The target was a helix-turn-helix transcriptional regulator from Clostridioides.

Target sequence: MKRGEKMNDIKRHKLYELRHKLGITQKNVAENAKISRSSYSLIESGRRNPSVTVAINISKALNVSLEDAFPDEIFFGKNVAI

Starting antibody Fv, numbered sequentially along each chain: VH: QVQLQQSGADLVRPGASVKLSCTASGFTSTRPIIHWVKQRPEQGLEWIGRIITRNGETKYAPKFQDKATLTADTSSNTAYLQLSSLTSEDTAVYYCGRGRFFRSWGQGTTLTVSS VL: DIVMTQSQKLMSTSVGDRVSITCKASQIVDIYVAWYQQKPGQSPKPLIYLADLRRTGVPDRFTGSGSGTDFTLTINNVQSDDLADYFCLQFYQFPHTFGAGTKLELK

Here is the predicted structure of the unmutated complex.
Amino acid sequence: MKRGEKMNDIKRHKLYELRHKLGITQKNVAENAKISRSSYSLIESGRRNPSVTVAINISKALNVSLEDAFPDEIFFGKNVAI
Amino acid sequence: QVQLQQSGADLVRPGASVKLSCTASGFTSTRPIIHWVKQRPEQGLEWIGRIITRNGETKYAPKFQDKATLTADTSSNTAYLQLSSLTSEDTAVYYCGRGRFFRSWGQGTTLTVSS
Amino acid sequence: DIVMTQSQKLMSTSVGDRVSITCKASQIVDIYVAWYQQKPGQSPKPLIYLADLRRTGVPDRFTGSGSGTDFTLTINNVQSDDLADYFCLQFYQFPHTFGAGTKLELK
């Protein structure tokens, strides 16, 4: 990512699309994924990268596979090679 | 679905260099990762390195740091593996793989180094 | 380098059997292990990632398990189409390293 790009330039459109296809709110996804709504909002906007566990829970809340919800496979983890 | 098409088989002499290619199609990720892997029957699969094609950032296995050079051309969605100072030990099938978890593999390129 | 050890190099089985292929890491790799299937003359086919998640299109008779250092690929109700080489990969740290493989054949 080039210097000076806005933080939301990497927003997660797939999560937005899946959530709207189900007709549910960010609060609904967050509750089902057992995270706060603000945390989900940051993840969907691309301002926060989820842990693997959180990403799995979001995928389950959206009734899709992890690879469908997170095609870039960008997750936080200690000592994880990129 | 991402598809990876690799360049065709190559026969080269020792001491030469070769540049193998891997072209992605159907790709929508903003930070594609392309890995390269060497396969020989007795040595199995060996990870050579990976390139983040958007910005050219590379990582190499120490064994290949002086043998391999990874580059990419974002305009053509193509990643390259250059192998230098070829010897018979470089005879192998070379695969490219896409994604942090190797979710897609190319068909492989057979390289034969023959004196 | 992290060594991924598949202690069984060859396993003989019958159609309908349950087979377990193991992979041990020389140090902790958490859940960052994937499994691949390879048939002669073909590129590897991804089966499992993150230890236990199935890739889209992989039959549910393939299951992955494990964390830390000990990992297992289990094939239930083996089919003739499952006869292949199977190998694990760690992507926890550089350099990424593969197991040497386990060949599954009909007895």
């Amino acid at each position: 990512m080039k210097r000076g790009e806005k933080m939301n330039d990497i927003k997660r459109h797939k999560l937005y699309e899946l959530r709207h296809k189900l007709g549910i709110t960010q609060k609904n996804v967050a509750e089902n994924a057992k995270i706060s709504r603000s945390s989900y909002s940051l993840i969907e906007s691309g301002r926060r990268n989820p842990s693997v566990t959180v990403a799995i829970n979001i995928s389950k809340a959206l009734n899709v596979s992890l690879e469908d919800a997170f095609p870039d496979e960008i997750f936080f983890g200690k000592n994880v090679a990129i | 679905q991402v598809q990876l098409q690799q360049s065709g088989a190559d026969l080269v002499r020792p001491g030469a260099s070769v540049k193998l290619s891997c072209t992605a199609s159907g790709f929508t990720s903003t930070r594609p990762i392309i890995h390269w892997v060497k396969q020989r029957p007795e040595q199995g699969l060996e990870w050579i390195g990976r390139i983040i094609t958007r910005n050219g950032e590379t990582k190499y296995a120490p064994k290949f740091q002086d043998k391999a050079t990874l580059t990419a051309d974002t305009s053509s969605n193509t990643a390259y593996l250059q192998l230098s100072s070829l010897t018979s030990e470089d005879t192998a099938v070379y695969y490219c793989g896409r994604g942090r978890f190797f979710r897609s593999w190319g068909q492989g390129t057979t390289l034969t180094v023959s004196s | 380098d992290i060594v991924m050890t598949q202690s069984q190099k060859l396993m003989s089985t019958s159609v309908g059997d349950r087979v377990s292929i193991t992979c041990k890491a020389s140090q902790i790799v958490d859940i960052y292990v994937a499994w691949y299937q390879q048939k002669p003359g073909q590129s590897p086919k991804p089966l499992i990632y993150l230890a236990d998640l199935r890739r889209t299109g992989v039959p549910d008779r393939f299951t992955g398990s494990g964390s830390g250092t000990d990992f297992t690929l289990t094939i239930n109700n083996v089919q003739s189409d499952d006869l292949a080489d199977y190998f694990c990969l760690q992507f926890y740290q550089f350099p990424h390293t593969f197991g040497a493989g386990t060949k599954l054949e009909l007895k």

All structures and binding effects here were computational predictions, untested by experiment.

We begin with a mutant combining VH Arg54Lys, Arg100Asn and Arg103Met. Arg54, in CDR-H2, had formed a salt bridge with the target's Glu5. In CDR-H3, Arg100 had rested against target Ile82, while Arg103 paired with Glu67 and Glu73 and hydrogen-bonded to the Pro71 backbone. Predicted affinity hardly moved, so the starting design remained the parent, our best so far. The antibody shifted: Lys54 had no steady partner, Met103 lay against Glu67, and Asn100 bonded to the Glu73 backbone. That bond, with a new contact between VH Phe27 and target Pro71, may have offset the lost salt bridges.

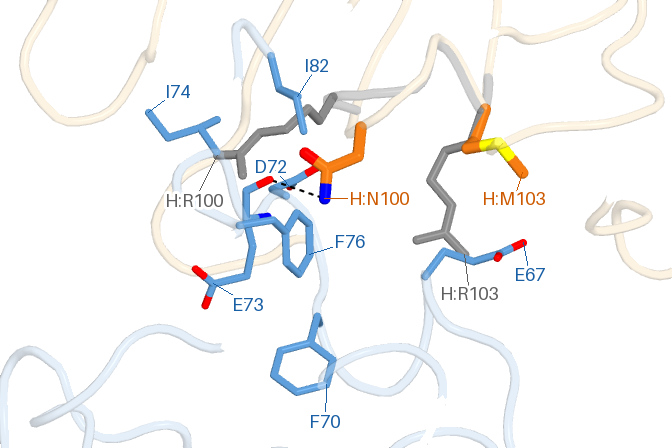
VH Arg100Asn and Arg103Met near target Glu67, Glu73 and Ile82, the old binder overlaid on the new pose, with old side chains gray, new ones orange and target residues blue. Each close-up shows one of several predicted models, with close polar atoms joined by dashes; the text goes by what most predictions agree on, which may be fewer bonds.

The second mutant paired VH Thr30Ser, in CDR-H1, with VL Tyr49Trp, in the framework. Thr30 had only grazed target Ile10 and Asp72; Tyr49 had leaned on Leu66 and hydrogen-bonded to the Glu67 backbone. The result was a predicted loss. The complex could not be modeled reliably, so contacts offered no explanation.

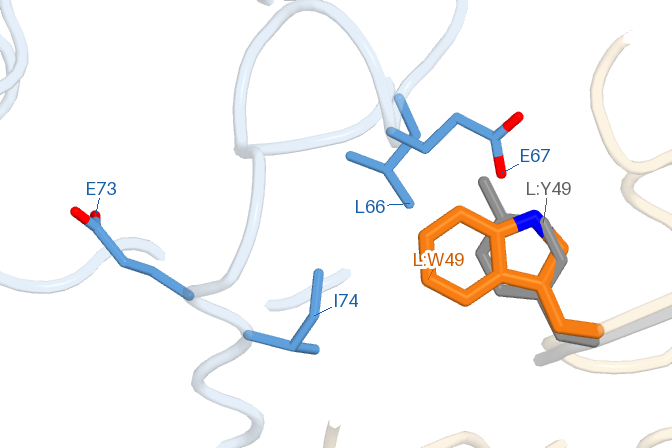
VL Tyr49Trp beside target Leu66, Glu67 and Glu73.

VL Tyr49Trp was then combined with VH Arg100Phe, exchanging the arginine beside target Ile82 for an aromatic ring. Predicted affinity fell, again without a trustworthy pose. Suspicion rested on the shared tryptophan, although it had not been tested alone.

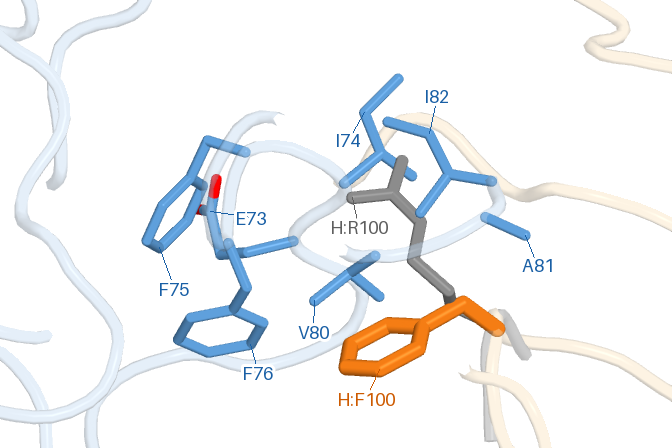
VH Arg100Phe with target Glu73, Ile74 and Ile82.

Next came VL Tyr32Trp, in CDR-L1, and VL Gln93Thr, in CDR-L3. Tyr32 had sat against target Val52 and Val80, while Gln93 just brushed Ala81. This brought a large predicted gain, and the mutant became the parent. Trp32 left Val52 and reached Phe75 and Phe76, keeping Val80; Thr93 stayed peripheral. The broad indole probably covered this hydrophobic stretch of the target's tail better than tyrosine had. Elsewhere, VH Arg31 picked up a bond to the target's Ile10 backbone.

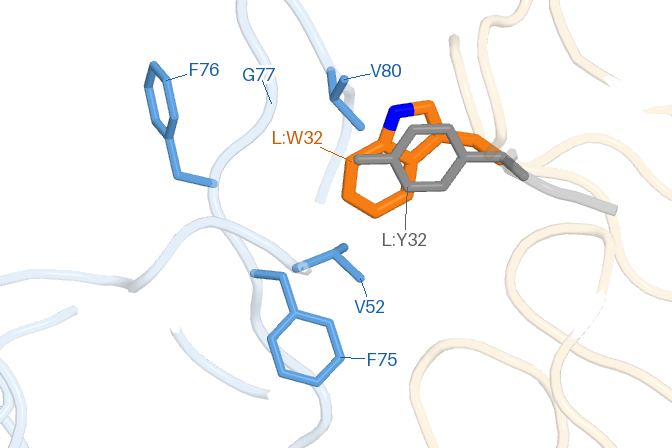
VL Tyr32Trp among target Val52, Phe75, Phe76 and Val80.

On that parent, VH Arg54Lys was joined by VL Trp32Phe. Arg54 now lay against target Ile10, and Trp32 against Phe75, Phe76 and Val80. The mutant was expected to be a much weaker binder. Lys54 made no lasting contact, and Phe32 retreated to Val52 and Val80, like the original tyrosine. A single ring seemed too small to reach the target's phenylalanines.

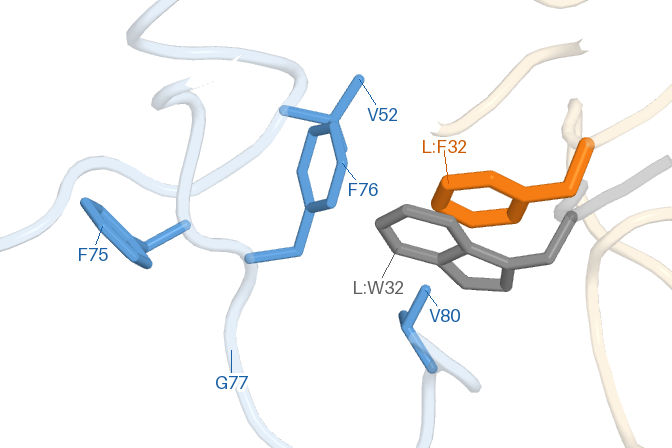
VL Trp32Phe with target Val52, Phe75, Phe76 and Val80.

Another mutant coupled VL Trp32Phe, at that same hydrophobic patch, with VH Phe102Leu, at a CDR-H3 position with no regular target contact. Predicted affinity dropped sharply. Leu102 stayed out of the interface, and Phe32 again gave up target Phe75 and Phe76. Two similar losses with different companions pointed toward position 32.

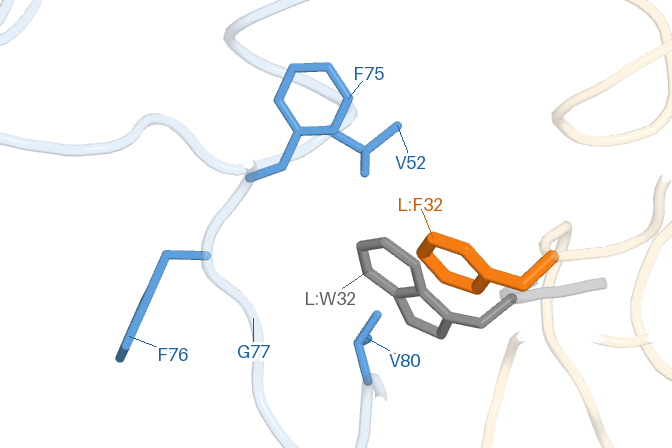
VL Trp32Phe facing target Phe75, Phe76 and Val80.

We then had VL Tyr49Trp with VL Thr93Gln, which restored the original glutamine. Tyr49 had been touching target Leu66 and Glu67, and Thr93 skimming Ala81. A predicted gain made this the new parent. Trp49 kept both neighbors and extended to Glu73 and Phe75, while Gln93 remained marginal; VH Thr30 also gained a bond to the target's Lys11 backbone. Why had Trp49 accompanied losses before? Perhaps it needed Trp32 holding Phe75 from nearby, though its companion replacements had differed too.

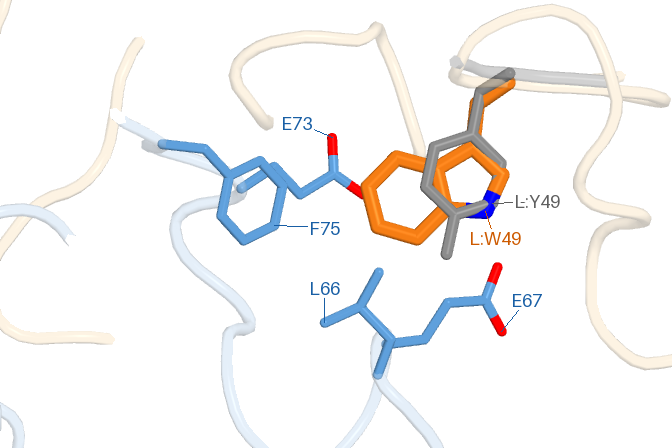
VL Tyr49Trp with target Leu66, Glu67, Glu73 and Phe75.

VH Arg103Gly and VL Trp49Asp followed. Arg103 had held target Glu67 through a salt bridge and a backbone hydrogen bond, and Trp49 had spanned Leu66, Glu67, Glu73 and Phe75. The predicted loss was large. The pose moved, leaving both new residues with only glancing contacts around Glu67. Removing a positive charge and adding a negative one probably suited this acidic patch poorly, and the indole's broad surface was gone as well.

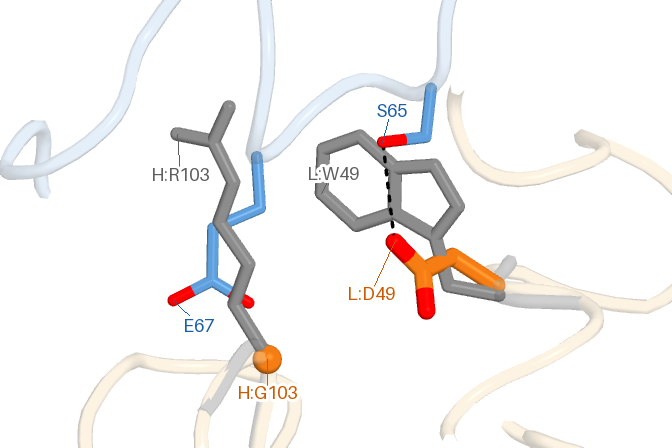
VL Trp49Asp and VH Arg103Gly near target Ser65 and Glu67, the old binder overlaid on the new pose.

The ninth mutant carried VH Thr30Ser and VL Trp32Phe. Thr30 had bonded to the target's Lys11 backbone and touched His13; Trp32 had covered Phe75, Phe76, Gly77 and Val80. Predicted affinity fell steeply. No dependable pose emerged, but the result fitted the earlier losses with Phe32.

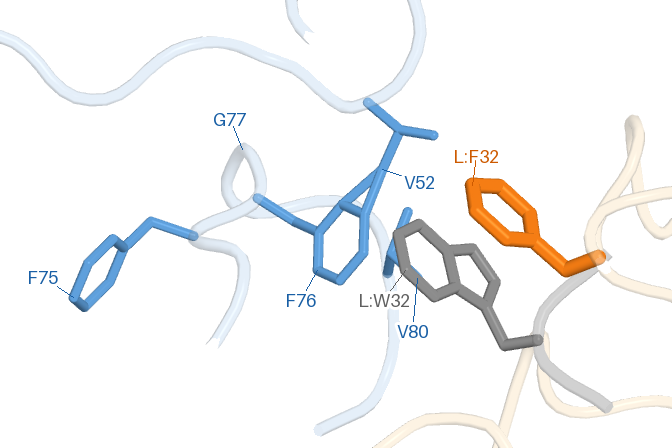
VL Trp32Phe near target Phe75, Phe76, Gly77 and Val80.

Now consider VH Glu57Pro, in CDR-H2, with VL Thr56Ser, in CDR-L2. Glu57 had scarcely reached target Lys2, whereas Thr56 hydrogen-bonded to Glu67 through both backbone and side chain. Predicted affinity was essentially unchanged, and the parent stayed. Pro57 had no stable contact, and Ser56 kept only the backbone bond, suggesting that the side-chain bond was dispensable.

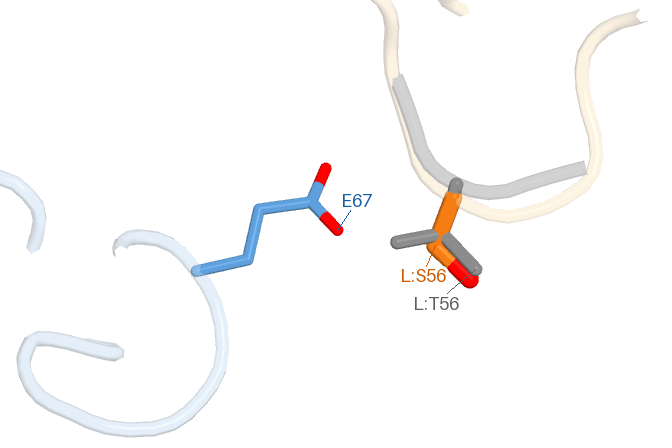
VL Thr56Ser beside target Glu67.

VH Thr30Ser appeared next alongside VH Ile52Tyr, in CDR-H2, and VL Phe91Leu, in CDR-L3. Thr30 had engaged target Lys11 and His13, Ile52 had lacked a steady partner, and Phe91 had lightly touched Val80 and Ala81. This mutant was expected to be a stronger binder and took over as parent. Ser30 kept the Lys11 bond but lost His13, and Leu91 stayed at the margin. Tyr52 settled against Ile74 and Ile82 and hydrogen-bonded to the Ile82 backbone. A ring tipped with a hydroxyl suited that mixed surface, making it the likeliest contributor, though it was not isolated.

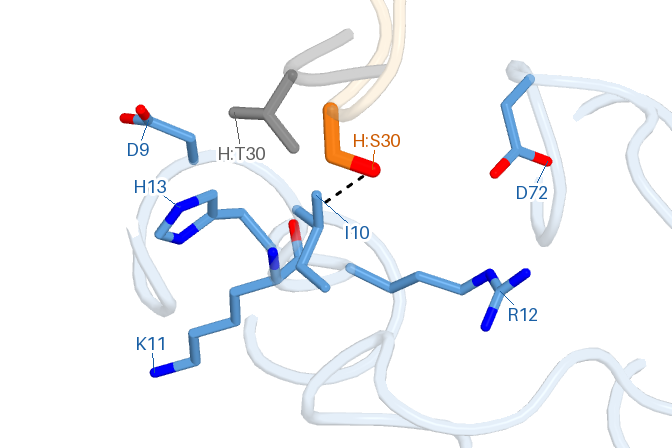
VH Thr30Ser near target Lys11, His13 and Asp72.

After that came VH Asn55His and VL Tyr92Lys. Asn55, in CDR-H2, had hydrogen-bonded to target Glu5. Tyr92, in CDR-L3, had lain along Asn79 and Val80, with a backbone-to-backbone bond to Ala81. There was no clear predicted gain or loss, so neither replacement was kept. His55 let go of Glu5, but Lys92 preserved the tyrosine's contacts. Position 92 apparently relied more on its backbone than on a ring.

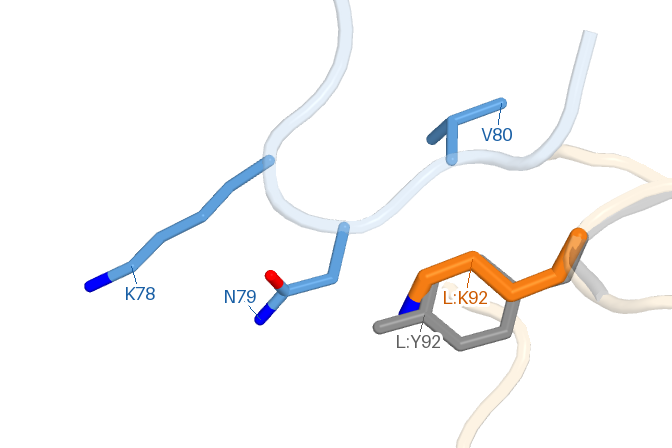
VL Tyr92Lys alongside target Lys78, Asn79 and Val80.

Another mutant brought together VH Phe27Leu, VH Ser29Tyr and VL Leu91Met. In CDR-H1, Phe27 had touched target Pro71, and Ser29 both Pro71 and Asp72; Leu91 had grazed Val80 and Ala81. Predicted affinity declined. Leu27 lost the proline, Tyr29 kept it but lost Asp72, and Met91 remained peripheral. CDR-H1 may have fitted less snugly, since VH Arg31 also parted from target Ile74.

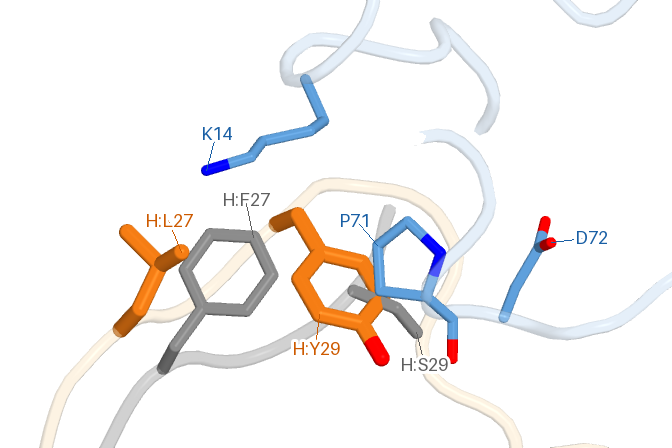
VH Ser29Tyr and Phe27Leu near target Pro71 and Asp72.

VH Tyr52Ile was then paired with VL Trp32Phe. Tyr52 had bridged target Ile74 and Ile82, while Trp32 contacted Phe75, Phe76 and Val80. This gave a predicted loss. Ile52 no longer held the target, and Phe32 retained only Val80. Both replacements gave up hydrophobic contact, so either could have contributed.

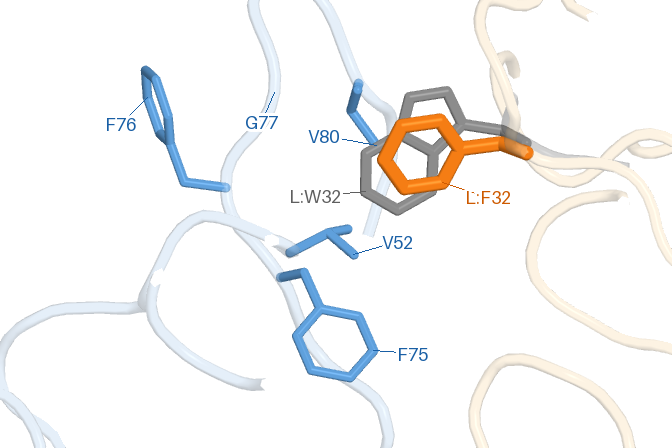
VL Trp32Phe opposite target Phe75, Phe76 and Val80.

VL Thr56Pro, Leu91Ala and Phe94Tyr also arrived together. Thr56 had hydrogen-bonded to target Glu67, Leu91 had brushed Val80 and Ala81, and Phe94, in CDR-L3, had rested on Ala81 and Ile82. The mutant was expected to be a far weaker binder. Its pose was too uncertain to read. Proline lacks the backbone NH that serine had preserved, so it may have broken the link to Glu67, but the other replacements could equally have mattered.

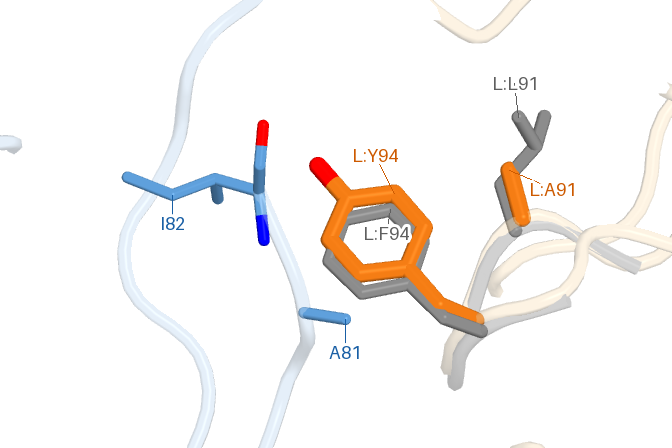
VL Phe94Tyr and Leu91Ala near target Ala81 and Ile82, the mutant overlaid on the parent's pose.

The best design overall was therefore the eleventh mutant, carrying VH Thr30Ser and Ile52Tyr with VL Tyr32Trp, Tyr49Trp and Phe91Leu. Its interface was modeled with confidence, and its predicted affinity was far above the starting design's.

Its sequence was: VH: QVQLQQSGADLVRPGASVKLSCTASGFTSSRPIIHWVKQRPEQGLEWIGRIYTRNGETKYAPKFQDKATLTADTSSNTAYLQLSSLTSEDTAVYYCGRGRFFRSWGQGTTLTVSS VL: DIVMTQSQKLMSTSVGDRVSITCKASQIVDIWVAWYQQKPGQSPKPLIWLADLRRTGVPDRFTGSGSGTDFTLTINNVQSDDLADYFCLQLYQFPHTFGAGTKLELK

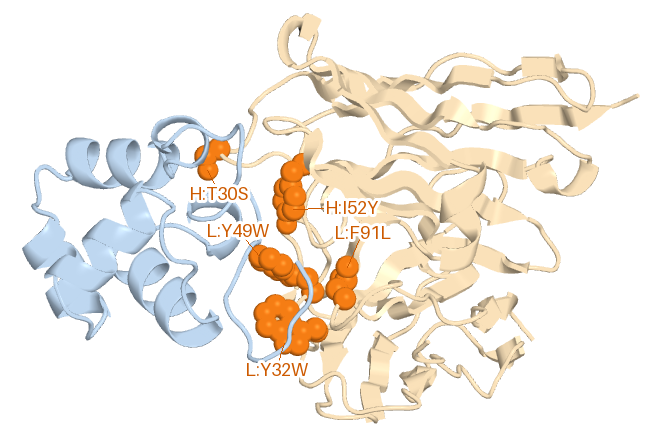
The whole final complex, target pale blue and binder pale orange, with side chains that differ from the start as orange spheres.

So what did this target want? The predictions favored large aromatic side chains against its hydrophobic tail. The clearest case was tryptophan at VL 32, covering target Phe75, Phe76 and Val80. With that in place, they favored tryptophan at VL 49, spanning Leu66 to Phe75, and tyrosine at VH 52, against Ile74 and Ile82.

Around that core, the best model met target Glu67 and Glu73 with positive charge from VH Arg103 and VL Arg55, and with backbone bonds from VL 56 and CDR-H3. It kept VH Phe27 and a small Ser29 at target Pro71, and VL Phe94 at Ile82. Side chains at VH 55 and 57 and VL 92 and 93 seemed more forgiving.

Above all, the predictions argued against shrinking VL Trp32. More tentatively, because the replacements came in groups, they disfavored aspartate at VL 49 combined with loss of VH Arg103, proline at VL 56, and reshaping CDR-H1 where it met the target's Pro71.